Student: The target is the phosphatase NudJ from Gammaproteobacteria: MIATIAQDSPRWRPNATVAAVIADGDRFLLVEESDPSTGATVFNQPAGHLEPGEGLIAAVEREVLEETRWHCHVSNYLGVALYTGGNGVTYLRHTFVATALTHDPTKALDPSIIAVHWFSLDEIRHRSQQLRSPLVYKAIEQFIKGQWAPLSLVVDL

The starting minibinder is: SGDLIRRVEEAMERLARTAERLREAADSGDPEAIAEIARELDEAEREHGELVADLEEAIARGEAEELKNTAISLAIFRNNVGNMRLRIRLLAEN

In silico complex, binder last:
């Protein structure tokens, strides 16, 4: 019998991302970005990958600032969604509720961002074909229904 | 400034109770309760305007650092009022 000493196989892992639902009255902060695969304009919450050594709340604050120039306050955890895109990549997206506080127009906007918008729900519905993924509208629905958790649910050791 | 902090905390607590009542009214389909909540939101918006004006006056007196958490609370308050109004509108569309 030949004993095989197996090297650990690479574990499959999703891409961990964060996003923020940011409302001001009845309007929502969305970013306009170019889809690199099609060149089409799409709309998304401010969102991005978790970086090494970064806490989840800090990641949300950083992505919102980089993509919209807003400093924000994260107040709640909206939830986690699992989504596999057309590229075959699976995202584990943690969405938070945040409030935009101050705008810093002196910072350069992330070059991937075409524009930043405060859209009403009606404006979002009219653009449903241009939303980056089903998660964009789903997160807004969850926010409107009050389906969020206290931020204490998120442990960042 | 302690008076303003307390007033904002009390306003946040009242709004939280209103939000609970809206969730209950939406579940039961009680249109009279929803209409009463809509009127409470009108008063909440007026109260928000008064608290913001008092906050701005206090900041002009140099109390900005002392009131930074209060300013955050008022932004959250406005946001919650807007969310409840949107919820009410969506209920009426069904």

All structures and effects on binding here are computed predictions, not measurements.

How would you rate mutating the binder's Arg87 to Trp?

Tutor: Most likely very beneficial for predicted binding. On the binder's third helix, Arg87 only grazes the target's Ile144 and Lys145, whereas Trp packs against Lys145. The ring probably suits that lysine's hydrocarbon stem, and it removes a positive charge from beside another. This becomes the parent sequence.

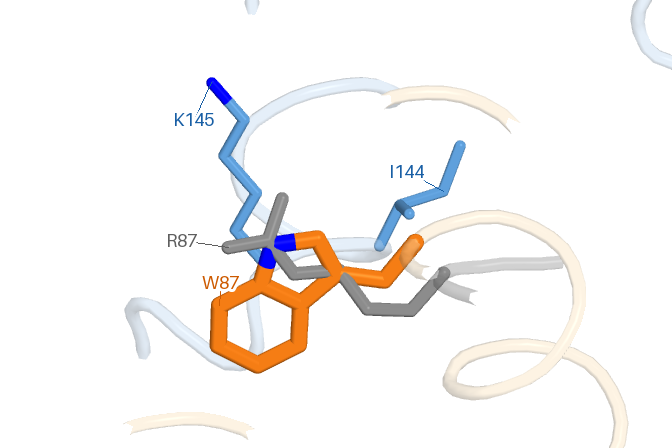
Arg87 to Trp near Ile144 and Lys145, with the old side chain gray, the new one orange and target residues blue. Dashes in these pictures mark polar contacts in a single prediction; only those that persist from model to model count as bonds in the text.

Student: Would Arg78 to Lys, Leu86 to Glu and Glu93 to Val together make a stronger or weaker candidate?

Tutor: Much weaker, it seems, with no reliable bound structure predicted. In the parent, Arg78 and Glu93 form salt bridges with the target's Asp24 and Arg125, and Leu86 rests against its Asp26, Phe28, Leu121 and Ile144. Glu would put a charge in that mostly oily patch and Val cannot form a salt bridge, but no single mutation can be blamed.

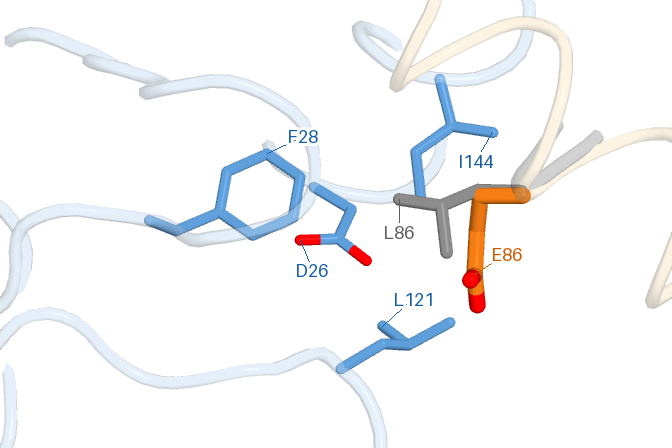
Leu86 to Glu, overlaid on the parent's pose, near the target's Asp26, Phe28, Leu121 and Ile144.

Student: Where does Leu90 to Phe land relative to the parent sequence?

Tutor: Far below it in the predictions, again without a dependable pose. Leu90 packs against the target's Ile144, and a rigid ring may be too bulky there. Leu stays.

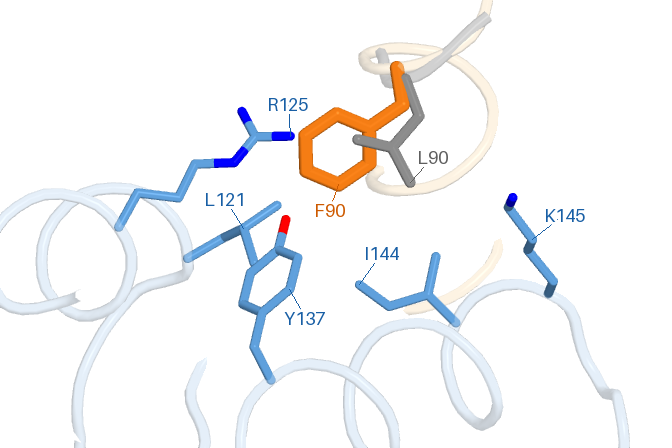
Leu90 to Phe, overlaid on the parent's pose, near the target's Leu121, Arg125, Tyr137, Ile144 and Lys145.

Student: Is binding up, down or flat after Leu86 to Ile?

Tutor: Predicted to be sharply down. Ile still meets the target's Asp26, Phe28 and Ile144 but loses Leu121. It branches closer to the backbone than Leu, so shape appears to matter as well as oiliness. Leu86 remains.

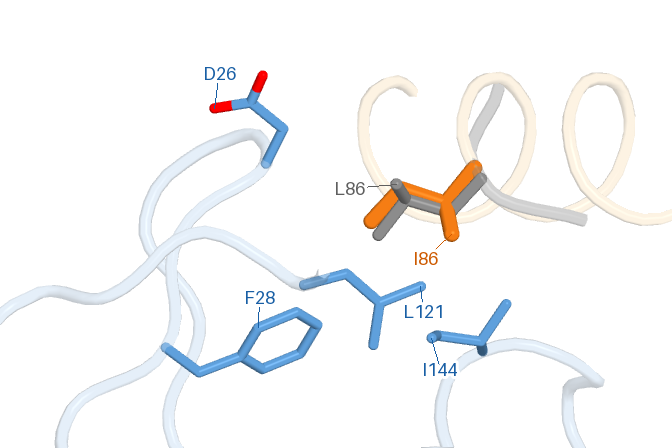
Leu86 to Ile among the target's Asp26, Phe28, Leu121 and Ile144.

Student: Is binding preserved with Asn83 to Tyr?

Tutor: Preserved and improved, by prediction. Asn packs on the target's Phe143 and Ile144 and hydrogen-bonds to the Phe143 backbone. Tyr gives up that bond but extends the packing to Gly146 and Trp148, while the binder's Trp87 settles against Ile144. The wider coverage plausibly outweighs the lost bond, and Tyr83 joins the parent sequence.

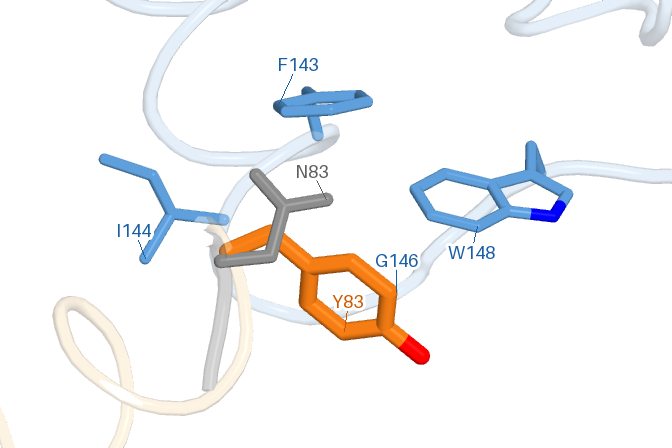
Asn83 to Tyr beside the target's Phe143, Ile144, Gly146 and Trp148.

Student: What would you expect Leu86 to Val to do?

Tutor: Probably weaken modelled binding a great deal. Val keeps the target's Asp26 and Ile144 but loses both Phe28 and Leu121, and the binder's Arg78 stops packing on the target's Gly25. Like Ile, it seems to lack Leu's reach, so it is dropped.

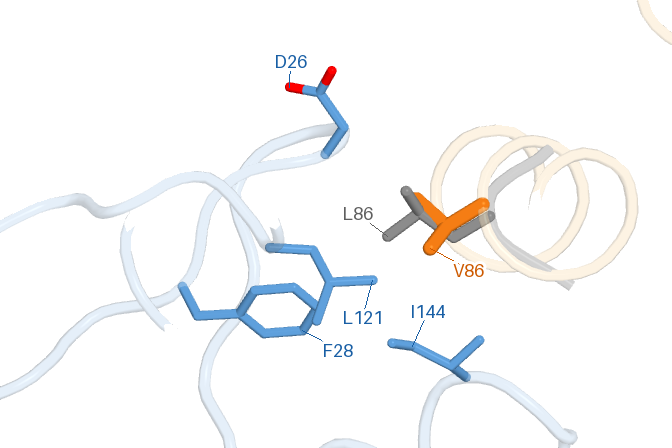
Leu86 to Val with the target's Asp26, Phe28, Leu121 and Ile144.

Student: How does Trp87 to Tyr rate?

Tutor: Most likely neutral for predicted binding. Both rings lie against the target's Ile144 and Lys145, suggesting that either aromatic face serves. The parent keeps Trp.

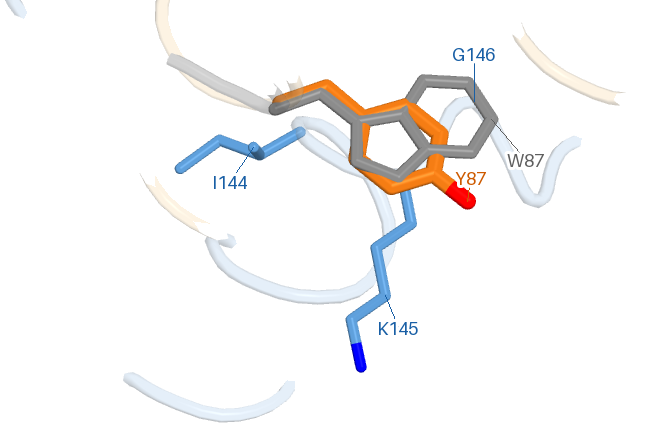
Trp87 to Tyr beside the target's Ile144, Lys145 and Gly146.

Student: Does Asn79 to Met give a stronger or weaker candidate?

Tutor: Neither; the predictions look about equivalent. Asn packs on the target's Ala23 and hydrogen-bonds to the backbone of Ala23 and Gly25. Met instead packs on its Val97 and Phe143, and the binder's Ala75 gains contact with the target's Thr99. Nonpolar packing may offset the lost bonds. Asn stays.

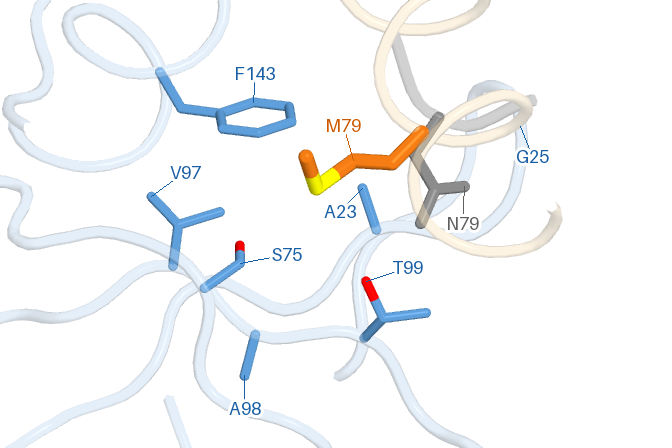
Asn79 to Met near the target's Ala23, Gly25, Val97, Thr99 and Phe143.

Student: Where does a round combining Asp27 to Glu, Ala75 to Leu and Tyr83 to Arg land?

Tutor: Above the parent in predicted binding, and all three carry forward. Position 27, on the binder's first helix, has no lasting target contact either way. Leu75 packs on the target's Thr99, which Ala only brushes. Arg83 loses the target's Gly146 but keeps Phe143, Ile144 and Trp148, and adds a hydrogen bond to the Ile144 backbone. Either new contact could help, but their shares cannot be separated.

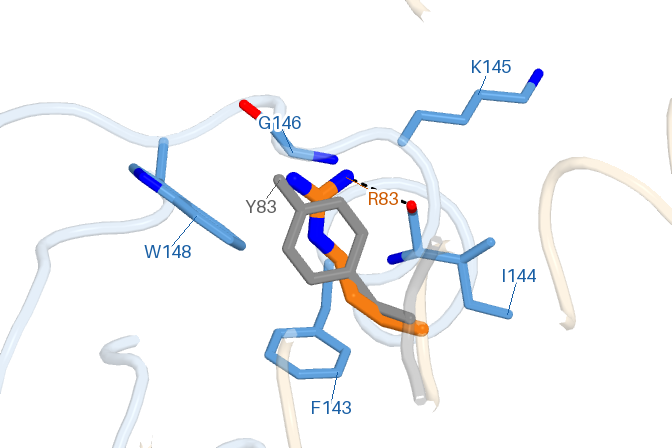
Tyr83 to Arg beside the target's Phe143, Ile144, Gly146 and Trp148.

Student: Up, down or flat after Ile76 to Phe, Arg83 to Trp and Arg89 to Gln?

Tutor: Far down, as modelled, so the parent stands. Phe76 packs on the target's His73 and Thr99, which Ile scarcely reaches. Trp83 adds the target's Gly146 but loses the backbone bond, and Gln89 forfeits a salt bridge with its Asp122. The binder's Arg78 and Asn79 also lose packing on the target's Asp24 and Ala23. The larger rings may shift the helix, though the cause is not isolated.

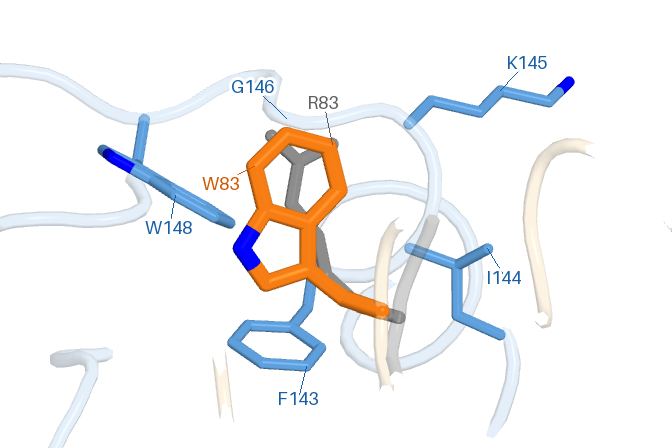
Arg83 to Trp beside the target's Phe143, Ile144, Gly146 and Trp148.

Student: Does binding hold up with Arg83 to Lys?

Tutor: No, it is predicted to be reduced. Lys retains the target's Phe143 and Trp148 but loses both the packing and the hydrogen bond at Ile144. The charge is unchanged, so Arg's reach and flat, hydrogen-bonding tip probably matter. Arg stays.

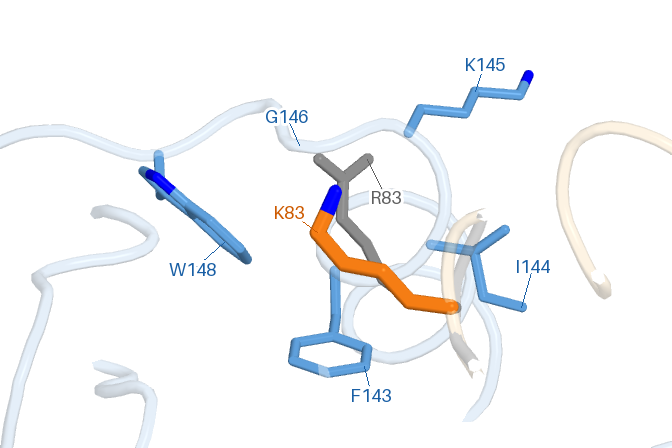
Arg83 to Lys near the target's Phe143, Ile144 and Trp148.

Student: What should Arg78 to Leu, Arg83 to Phe and Glu93 to Thr do together?

Tutor: Probably weaken binding severely; no trustworthy complex is predicted, and the set is discarded. These side chains cannot recreate the salt bridges to the target's Asp24 and Arg125 or the hydrogen bond to its Ile144. Which loss matters most is unclear.

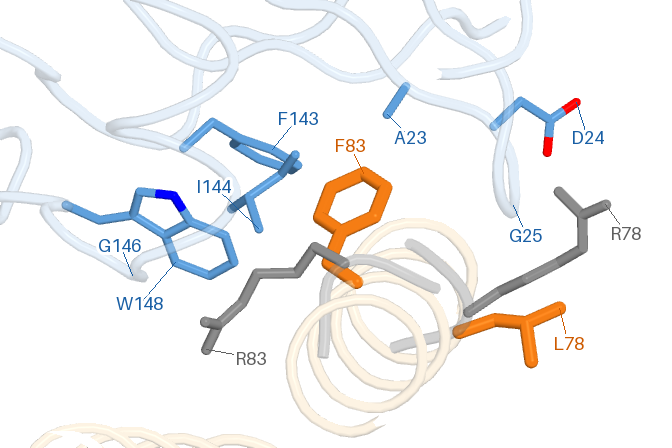
Arg83 to Phe and Arg78 to Leu, with the target's Asp24, Gly25, Phe143, Ile144 and Trp148.

Student: How would you rate Arg23 to Tyr, Arg78 to Lys and Arg83 to Met?

Tutor: Most likely very harmful to predicted binding, so none is kept. The binder's position 23, on its first helix, makes no steady contact before or after. Lys78 keeps the salt bridge to the target's Asp24 and contact with Gly25, but packs less against Asp24. Met83 preserves Arg's packing without its hydrogen bond. These modest changes do not fully explain so large a drop.

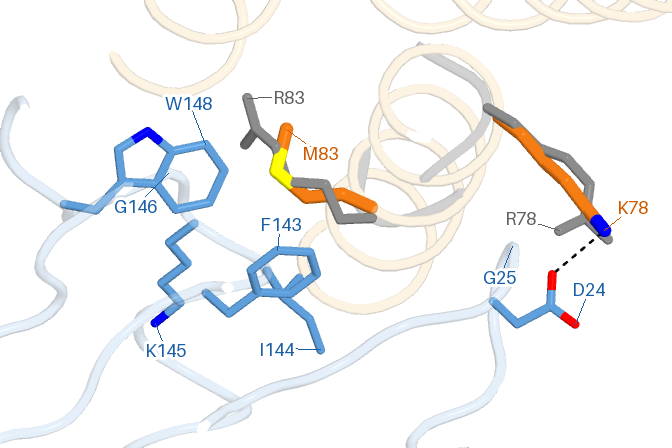
Arg83 to Met and Arg78 to Lys, with the target's Asp24, Gly25, Phe143, Ile144 and Trp148.

Student: Would Arg89 to Phe be stronger or weaker?

Tutor: Neither, the predictions suggest. Arg pairs with the target's Asp122 but also sits near its positive Arg125. Phe only skims Arg125, and the binder's Leu90 gains packing on the target's Leu121. Losing an attraction and a repulsion may roughly cancel. Arg89 remains.

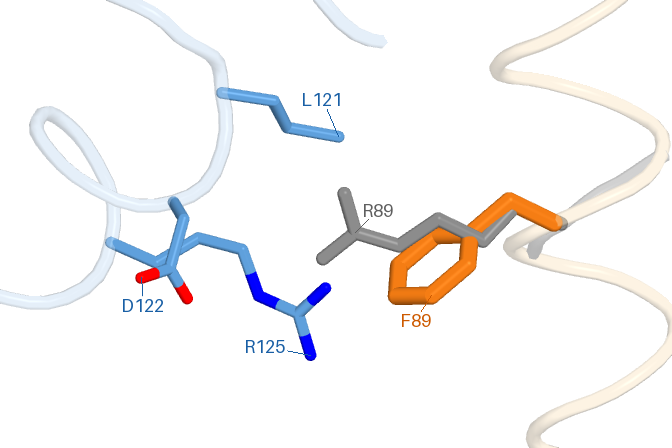
Arg89 to Phe near the target's Leu121, Asp122 and Arg125.

Student: Where does Ile76 to Met land?

Tutor: On par with the parent in predicted binding. Both side chains make only glancing contact with the target's His73, Ser75 and Thr99, so little changes and Ile stays.

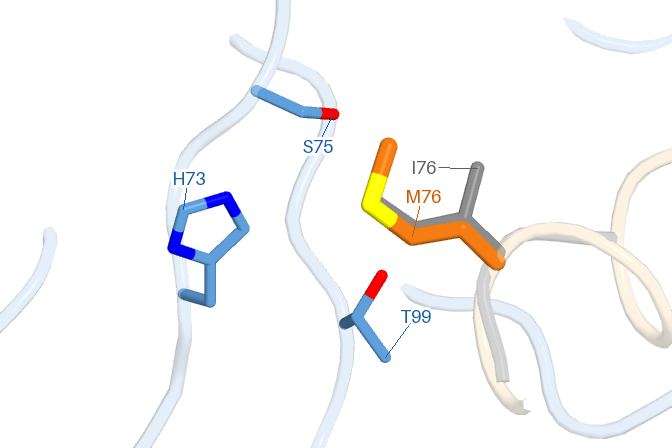
Ile76 to Met near the target's His73, Ser75 and Thr99.

Student: Which design comes out best overall?

Tutor: The one carrying Glu27, Leu75, Arg83 and Trp87, predicted to bind far better than the start, with a confidently modelled interface: SGDLIRRVEEAMERLARTAERLREAAESGDPEAIAEIARELDEAEREHGELVADLEEAIARGEAEELKNTAISLLIFRNNVGRMRLWIRLLAEN

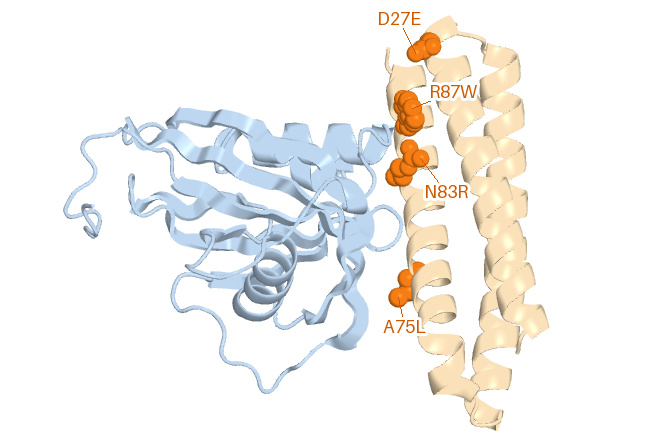
The final complex, with the target pale blue, the binder pale orange and side chains that differ from the start as orange spheres.

Student: What does this target want from a binder?

Tutor: The predictions favor one helix with a closely fitted nonpolar center. That means Leu86 reaching the target's Phe28, Leu121 and Ile144, Leu90 against Ile144, and Trp or Tyr at 87 over Ile144 and Lys145. Position 83 does well covering the target's Phe143, Ile144 and Trp148, and the best design uses Arg, which also bonds to the backbone.

Around that center, it retains salt bridges from Arg78 and Glu93 to the target's Asp24 and Arg125, though neither residue is varied alone. Ile72 and Leu75 pack on the target's strands at His73, Leu101 and Thr99. There is more freedom at 76 and 79, which accept Met, and at 89, which accepts Phe. The clearest things to avoid are Ile or Val at 86, Phe at 90 and Lys at 83.